# Nanobody variants against bacterial shikimate kinase

A tyrosine on a β-strand stood out in this site on shikimate kinase, which was otherwise built from helices and loops.

Target sequence: MANLIVVCGPQAVGKMTVAESLRDKLKYNMMMNHDSIEVSDKIFGFNTPAQREFNSIFRINAFELAVKYNVDLIFTYVAALEMKEEIDYLKSLEVQFTTSGGNFYFIELSADLDTRLKRNLTPHRMKRKASKKDTKWSEENLLKDMQCHKLNTEDGEILFKNHLKIDNTNLYPDEVADIVIEKYKLTANQKEEKEYRYGVW

Starting nanobody: QLQLVESGGGLVQPGGSLRLSCEASGSGISLADVAWYRQAPGKQRELVAWITLLGRTIYADSVKGRFTISRDNAKNTVYLQMNSLRPEDTAIYYCAAISVLLPRPAMHWGKGTPVTVSS

A model of the two together, with the target as the first chain:
Amino acid sequence: MANLIVVCGPQAVGKMTVAESLRDKLKYNMMMNHDSIEVSDKIFGFNTPAQREFNSIFRINAFELAVKYNVDLIFTYVAALEMKEEIDYLKSLEVQFTTSGGNFYFIELSADLDTRLKRNLTPHRMKRKASKKDTKWSEENLLKDMQCHKLNTEDGEILFKNHLKIDNTNLYPDEVADIVIEKYKLTANQKEEKEYRYGVW
Amino acid sequence: QLQLVESGGGLVQPGGSLRLSCEASGSGISLADVAWYRQAPGKQRELVAWITLLGRTIYADSVKGRFTISRDNAKNTVYLQMNSLRPEDTAIYYCAAISVLLPRPAMHWGKGTPVTVSS
């Protein structure tokens, strides 16, 4: 069986750093929403029909293969929570993993705007966003998404069986990860790394 | 834009068979996982069968061995063959496609086709 942890929330809320802490503590694998976008952009150019099709094939098959091979996975995502079709998509991931005997956990992060603006400028985030060439452009995109979409649920709104909402304004990423692990009694994988290298030309 | 139209529902006696079809228009279903769901009166919508892009199939325990999902990409259609039907299979059956084609992922639903299993 395979578990899926979705770390969701607005840009710069700390999804990646929380996901990396969870990955390291649990020995889970990790996929970020932009992983498929960046690969397909390099091949086909941004927002072309070919890029959009490749992105769909990439992501859909990544989840299918995680289930097939019992790979525990962490996925980071910025959801437009006002859109029914997108909520239904996230619920389809819950169905896919739970019907196959695994678990699904939806970790919703929030933080105040000041904290998110500071986090948007950290070297770790800027390095990961190398395709973003302008700090002001990145900030404008963050603010635009807040204006265009509902990025967090309302107080008392619960969408999934295992739905945990965390305001991380005053928390470190490892503290957030510990809250998640304790809440759901998650255990680390017994993963002995095999030293196998592709040693041929 | 992907749009889904179900057909093949109807009234059938217990033990009978039906074949549901889900025909997609616009982009082909070859780029989507496709699932059949059903909703009985007063109940929540539940998964029946799922076929992945790679061709792997998943079935709800209640239908294993009786139902078969398949796809025909040339006809842009997904089928649900329902055999040995029981009164508890009575529901509206919905086709759904899971896509990540646009800037945001979406699950697209058909309008449903009713199935009634009764003497």
């Amino acid at each position: 069986m395979a578990n899926l942890i979705v770390v969701c929330g607005p840009q710069a809320v700390g999804k990646m750093t929380v996901a990396e802490s969870l990955r390291d503590k649990l020995k889970y694998n990790m996929m970020m929403n932009h992983d498929s976008i960046e690969v397909s952009d390099k091949i086909f150019g941004f927002n072309t029909p070919a890029q959009r099709e490749f992105n769909s094939i990439f992501r859909i098959n990544a989840f299918e293969l995680a289930v097939k091979y019992n790979v525990d996975l962490i996925f980071t995502y910025v959801a437009a929570l006002e859109m029914k079709e997108e909520i239904d998509y996230l619920k389809s991931l819950e169905v896919q993993f739970t019907t196959s005997g695994g678990n699904f956990y939806f970790i919703e992060l929030s933080a105040d705007l000041d904290t998110r603006l500071k986090r948007n400028l950290t070297p770790h985030r800027m390095k990961r966003k190398a395709s973003k060439k302008d700090t002001k452009w990145s900030e404008e995109n963050l603010l635009k998404d807040m204006q265009c979409h509902k990025l967090n649920t309302e107080d008392g709104e619960i969408l999934f069986k295992n739905h945990l909402k965390i305001d991380n304004t005053n928390l470190y990423p490892d503290e957030v990860a510990d809250i998640v692990i304790e809440k759901y009694k998650l255990t680390a994988n017994q993963k002995e790394e095999k030293e196998y290298r592709y040693g041929v030309w | 834009q992907l749009q889904l139209v179900e057909s093949g529902g109807g009234l059938v006696q217990p033990g009978g068979s039906l074949r549901l079809s889900c025909e997609a228009s616009g982009s082909g279903i070859s780029l989507a996982d496709v699932a059949w769901y059903r909703q009985a009166p007063g109940k929540q919508r539940e998964l029946v069968a799922w076929i992945t892009l790679l061709g792997r199939t998943i079935y709800a325990d209640s239908v294993k061995g009786r139902f078969t999902i398949s796809r025909d990409n040339a006809k842009n259609t997904v089928y649900l063959q329902m055999n040995s039907l029981r009164p508890e299979d009575t529901a509206i059956y919905y086709c759904a496609a899971i896509s990540v084609l646009l800037p945001r992922p979406a699950m697209h639903w058909g309008k449903g086709t009713p199935v009634t299993v009764s003497s």

All structures were predicted, and the outcomes were computed from their interfaces, not measured. Numbering is sequential along each chain and follows no antibody scheme. Residues belong to the nanobody unless assigned to the target. Each trial was compared with the parent sequence, meaning the best design up to that point.

## CDR3 and the adjoining interface

In trial 1, Val100 to Leu left the rank essentially unchanged and was not kept. This CDR3 residue retained its backbone hydrogen bond to target Ser56, while its packing moved from target Arg59 and Ile60 to target Glu53 and Ile57. Leu31 lost its contacts with that same pair, possibly cancelling any gain.

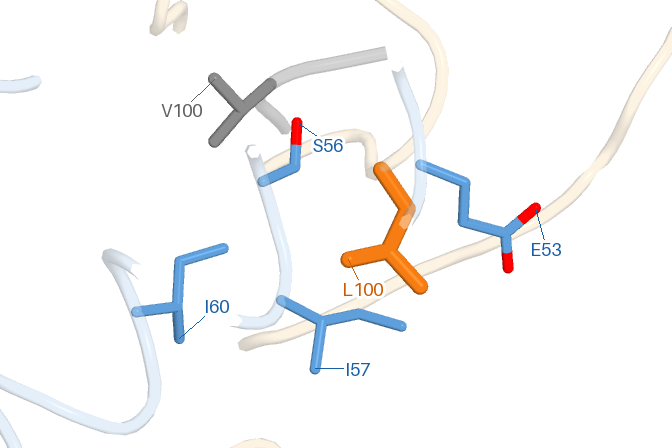
Val100 to Leu near target Glu53, Ser56, Ile57 and Ile60, with the old binder overlaid on the new pose (old side chain gray, new orange, target blue). Only one of the repeated predictions is pictured each time, with dashes for its possible hydrogen bonds; a bond that most other predictions lack is treated as absent in the text.

Trial 2 combined Val100 to Leu with Leu101 to Asn, ranked higher, and became the parent sequence. Leu101 had rested against target Glu53 and Ser56, whereas Asn101 only grazed target Arg52 and Glu53. Since Leu100 alone had been neutral, the gain pointed to asparagine, which may suit these charged surroundings better.

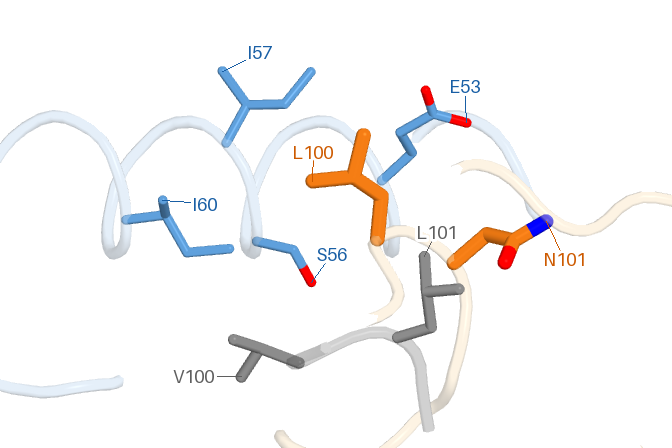
Val100 to Leu and Leu101 to Asn near target Glu53, Ser56 and Ile57, with the old binder overlaid on the new pose.

Asn101 to Leu with Met107 to Phe, in trial 3, ranked far lower. Met107 had shared a backbone hydrogen bond with target Glu85 and lain against target Asp88, Tyr89 and Ser92, but the variant could not be placed reliably. Only Phe107 distinguished it from trial 1, suggesting that a rigid ring fitted poorly where flexible methionine had sat.

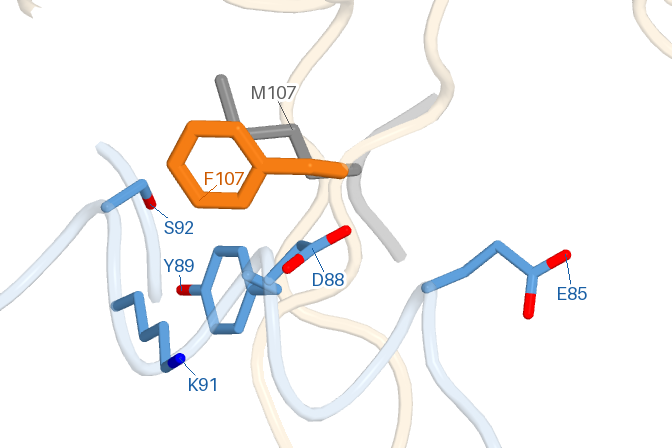
Met107 to Phe, overlaid on the earlier pose, near target Glu85, Asp88, Tyr89 and Ser92.

In trial 4, Arg104 to Leu with Ala106 to Met was expected to hurt binding. Arg104 had formed a salt bridge with target Glu86 and a hydrogen bond to the backbone of target Val78. Leucine offered only packing against target Tyr77 and Glu86, while Met106 spread across target Met83, Glu85 and Glu86. The added packing apparently could not replace the polar bonds.

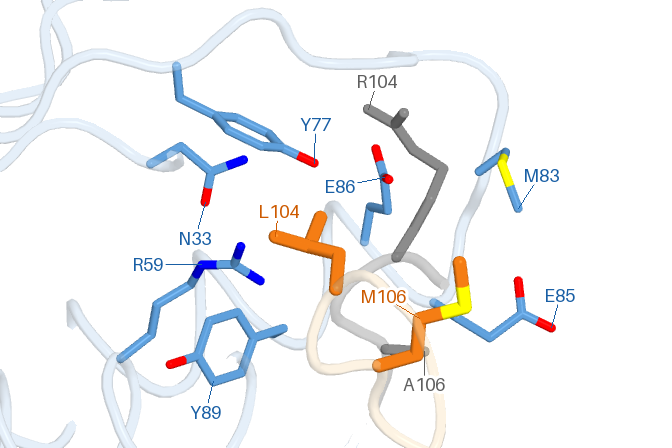
Arg104 to Leu and Ala106 to Met near target Tyr77, Met83, Glu85 and Glu86.

Trial 5, Ile58 to Thr in CDR2 with Arg104 to Met, ranked far lower. Met104 met target Phe75, Tyr77, Glu86 and Tyr89 but lacked arginine's polar bonds, and the smaller Thr58 nearly lost contact with target Thr99. Either loss could have contributed.

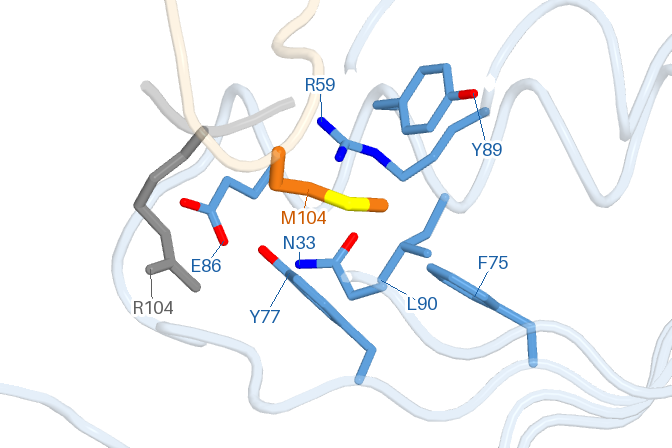
Arg104 to Met among target Phe75, Tyr77, Glu86 and Tyr89.

## The CDR loops along the target helices

Trial 6 changed Ala32 to Gly in CDR1 and Leu54 to Met in CDR2; it ranked higher, and both mutations were kept. Glycine largely gave up alanine's contact with target Ile60, while methionine touched target Asn61, Glu64 and Leu65 just as leucine had. These contacts did not explain the gain.

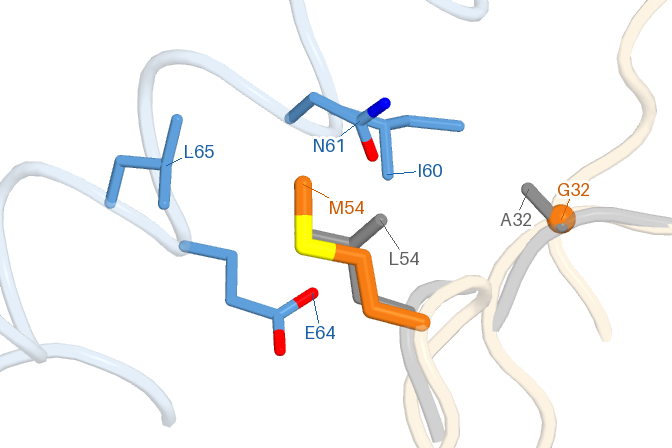
Ala32 to Gly and Leu54 to Met near target Ile60, Asn61, Glu64 and Leu65.

Gly32 to Glu, alone in trial 7, was expected to hurt binding greatly. Glutamate gained a hydrogen bond to target Ser56 and packed against target Ile60, but Leu100 shifted its packing and Ser30 lost its hydrogen bond to target Glu53. A long, charged side chain here probably disturbed its neighbours.

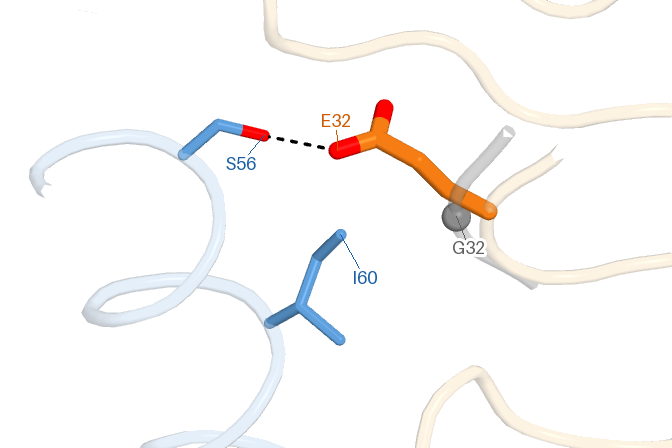
Gly32 to Glu beside target Ser56 and Ile60.

In trial 8, Leu53 to Thr with Pro105 to Leu ranked far lower. In CDR2, position 53 traded hydrophobic contact with target Ile57 and Ile60 for a hydrogen bond to target Asn61. Leu105 kept proline's partners, adding target Phe75 and a backbone hydrogen bond to target Tyr77. Losing the CDR2 packing or proline's rigidity may have outweighed these additions.

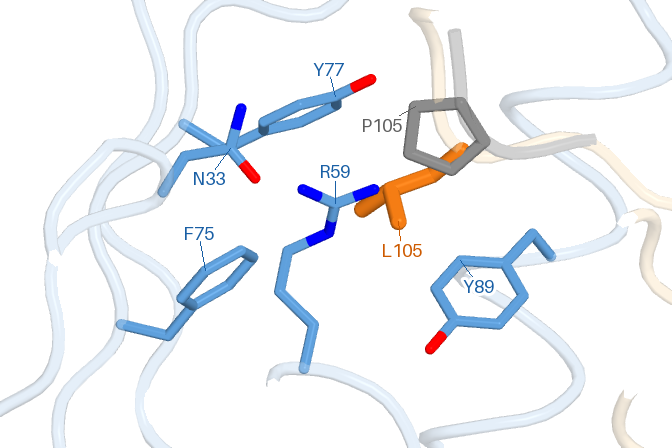
Pro105 to Leu among target Arg59, Phe75, Tyr77 and Tyr89.

Ile98 to Thr, in trial 9, made no clear difference to the rank and was not retained. Both side chains lay against target Tyr89, suggesting that this CDR3 position tolerated a smaller, more polar residue.

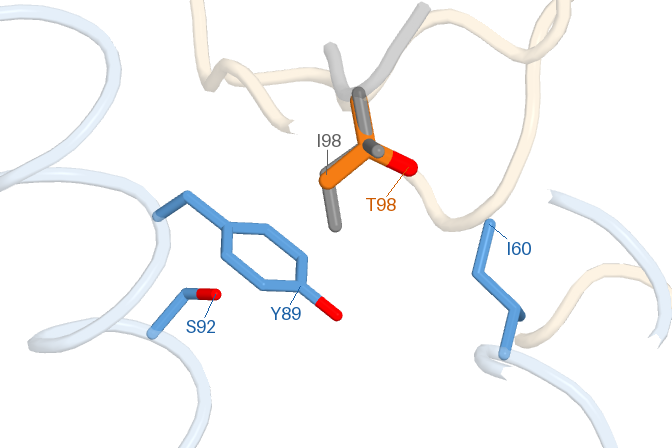
Ile98 to Thr near target Ile60, Tyr89 and Ser92.

Trial 10 paired Gly32 to Met with Met107 to Arg and ranked far lower. No dependable binding arrangement emerged, so new contacts could not be assessed. Extra bulk near target Ile60, or a charge where methionine had packed against target Asp88 and Ser92, may have been responsible.

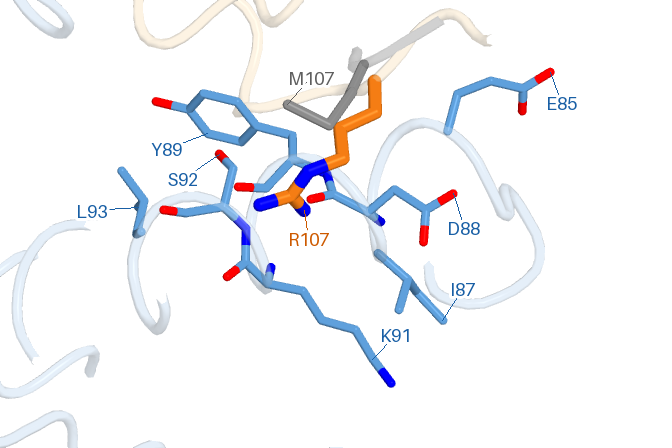
Met107 to Arg, overlaid on the earlier pose, near target Glu85, Asp88 and Ser92.

In trial 11, Ser30 to Arg with Ser99 to Gly was expected to help binding, and both entered the parent sequence. In CDR1, a hydrogen bond to target Glu53 became a salt bridge, while position 99 still only skimmed target Ser56. His108 also gained contact with target Glu85. Charge pairing or altered CDR3 flexibility could explain the gain, but neither mutation was tested alone.

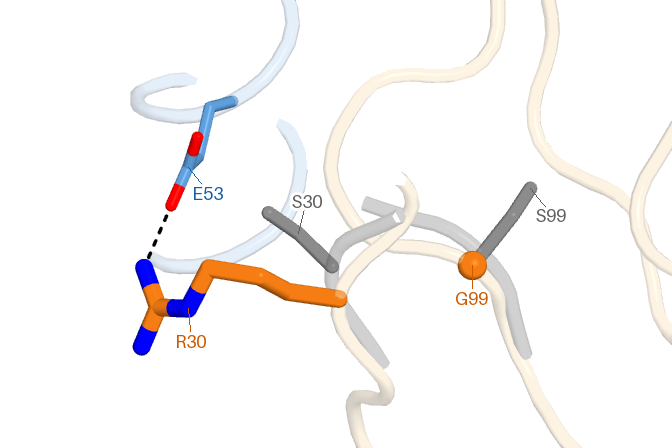
Ser30 to Arg and Ser99 to Gly, shown with target Glu53.

Leu53 to Asn with Met107 to Phe ranked far lower in trial 12. Asn53 touched target Ile60 but no longer target Ile57. Phe107 merely leaned on target Glu85, without methionine's backbone hydrogen bond or packing against target Asp88 and Ser92. The nanobody shifted on the target, consistent with the earlier poor fit of phenylalanine.

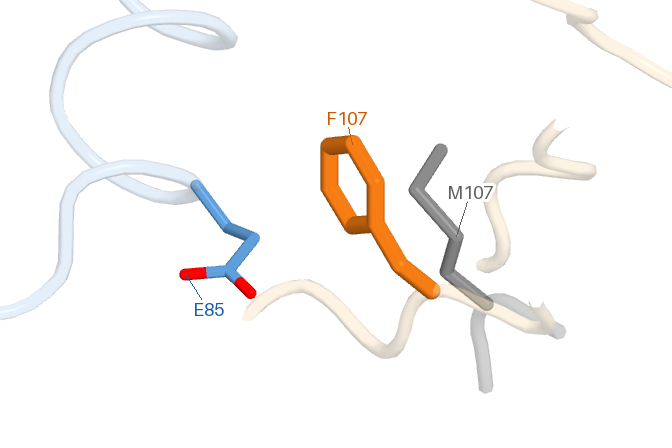
Met107 to Phe beside target Glu85, with the old binder overlaid on the new pose.

Trial 13, Met54 to Lys with Ala106 to Phe, was expected to hurt binding considerably. Lysine lost most of methionine's contact with target Asn61, Glu64 and Leu65 and formed no salt bridge. Phe106 reached beyond target Glu85 to target Met83 and Glu86, but neighbouring Met107 and His108 lost contacts, perhaps through crowding.

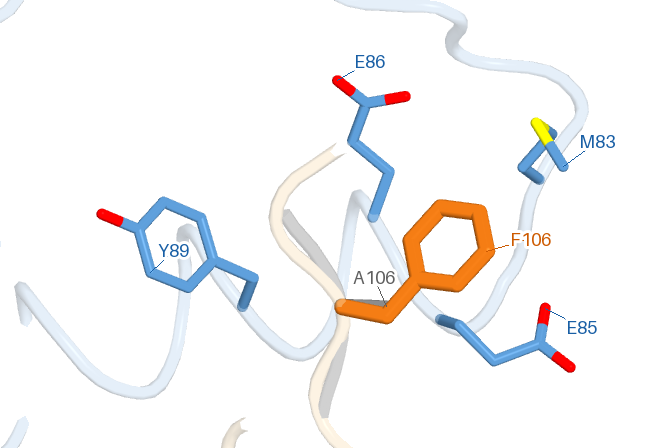
Ala106 to Phe near target Met83, Glu85, Glu86 and Tyr89.

In trial 14, Arg104 to Asn with Pro105 to Arg ranked far lower. Asn104 made no stable contact, forfeiting the bonds to target Val78 and Glu86, and the nanobody changed position. Arg105 lay against target Tyr77 and Tyr89 but lost target Arg59. An arginine one position along was apparently no substitute.

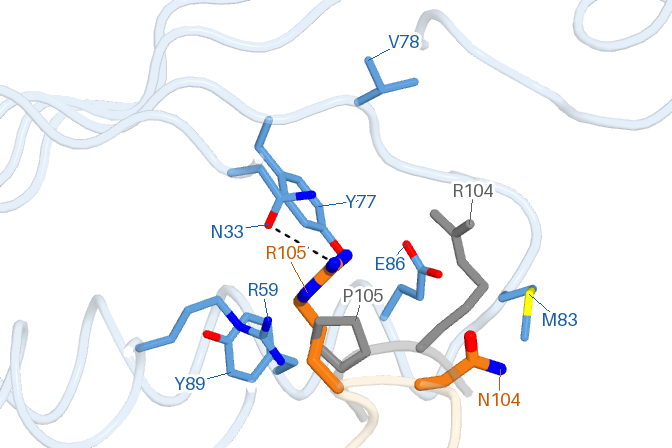
Arg104 to Asn and Pro105 to Arg near target Tyr77, Val78, Glu86 and Tyr89.

## The CDR2 edge near target Thr99

Ile58 to Tyr ranked higher in trial 15 and was carried forward. Both residues contacted target Thr99, but Trp50 now hydrogen-bonded to it, Asp33 met target Ile60, and Arg56 packed against target Glu64. The larger ring may have settled this edge more favorably, although the Arg30 salt bridge and some Leu47 and Trp50 packing were lost.

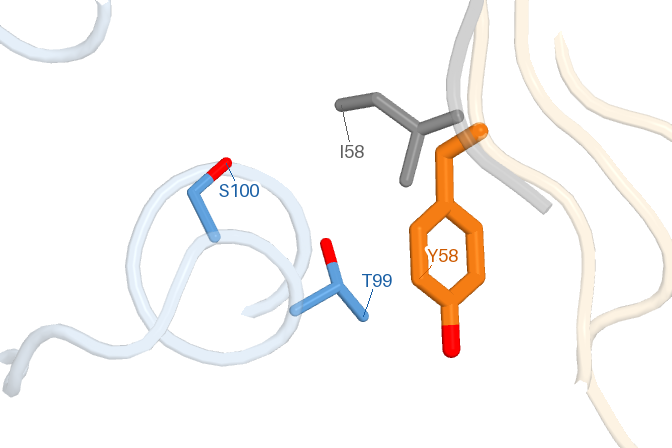
Ile58 to Tyr beside target Thr99 and Ser100.

Trial 16, Trp50 to Glu with Arg56 to Tyr, ranked far lower. The original residues had engaged target Thr99 and Glu64, respectively, and the variant's placement was too uncertain to interpret. Removing tryptophan's broad surface, or making CDR2 more negative near target Glu64, could have contributed.

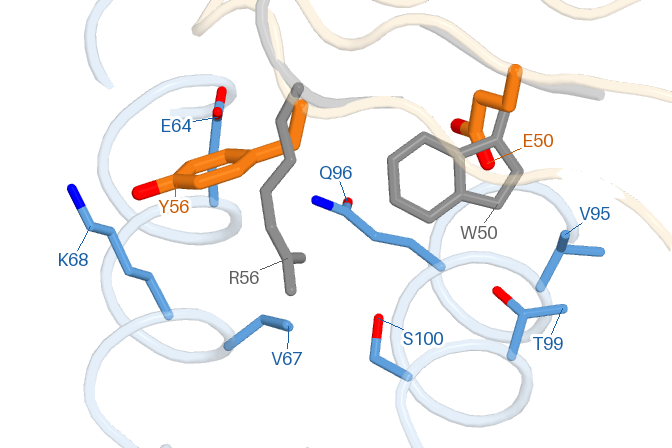
Trp50 to Glu and Arg56 to Tyr, overlaid on the earlier pose, near target Glu64, Val95, Gln96 and Thr99.

In trial 17, Tyr58 to Leu was expected to hurt binding. Leucine still touched target Thr99 and the Arg30 salt bridge returned, but the Trp50 hydrogen bond and Asp33 contact disappeared. This resembled the isoleucine arrangement, suggesting that tyrosine acted through its neighbours.

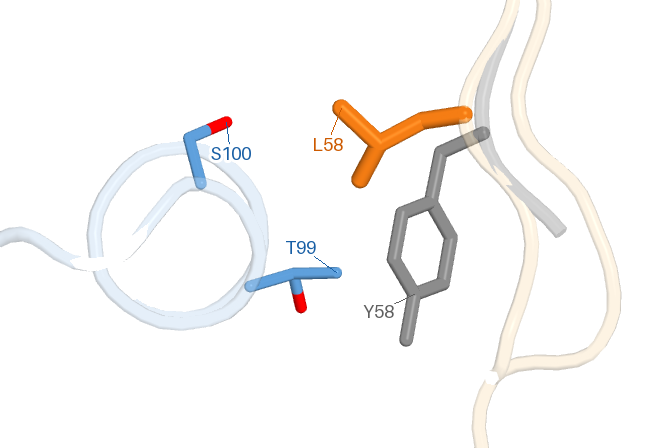
Tyr58 to Leu beside target Thr99 and Ser100.

## The whole interface

The best design came from trial 15. It ranked far higher than the start, had a confidently predicted interface, and carried Arg30, Gly32, Met54, Tyr58, Gly99, Leu100 and Asn101.

Final sequence: QLQLVESGGGLVQPGGSLRLSCEASGSGIRLGDVAWYRQAPGKQRELVAWITLMGRTYYADSVKGRFTISRDNAKNTVYLQMNSLRPEDTAIYYCAAIGLNLPRPAMHWGKGTPVTVSS

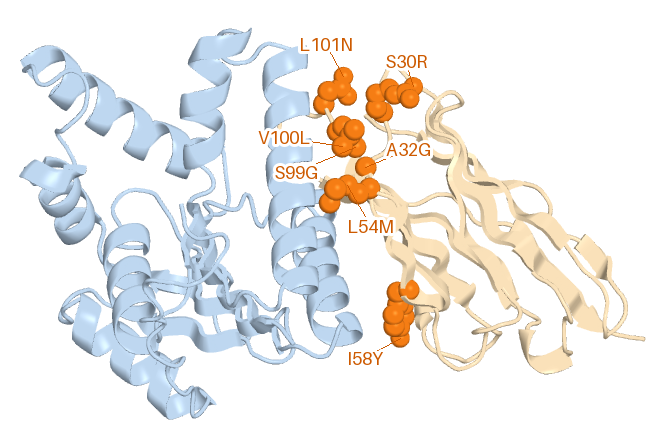
The final complex, with the target pale blue, the nanobody pale orange and side chains differing from the start as orange spheres.

The predictions favored a CDR3 anchored by Arg104 bonding to target Val78 and Glu86, Pro105 against target Tyr77 and Tyr89, and flexible Met107 against target Asp88 and Ser92. Beside Leu100, they preferred polar Asn101. Elsewhere they favored a small residue at 32, hydrophobic side chains at 53 and 54, and aromatic Trp50 and Tyr58 near target Thr99, although several of these preferences rested on paired mutations.

The clearest choices to avoid were glutamate at 32, phenylalanine at 107, and leucine in place of Tyr58. Variants that removed Arg104 or enlarged Ala106 also ranked lower, even when they added packing.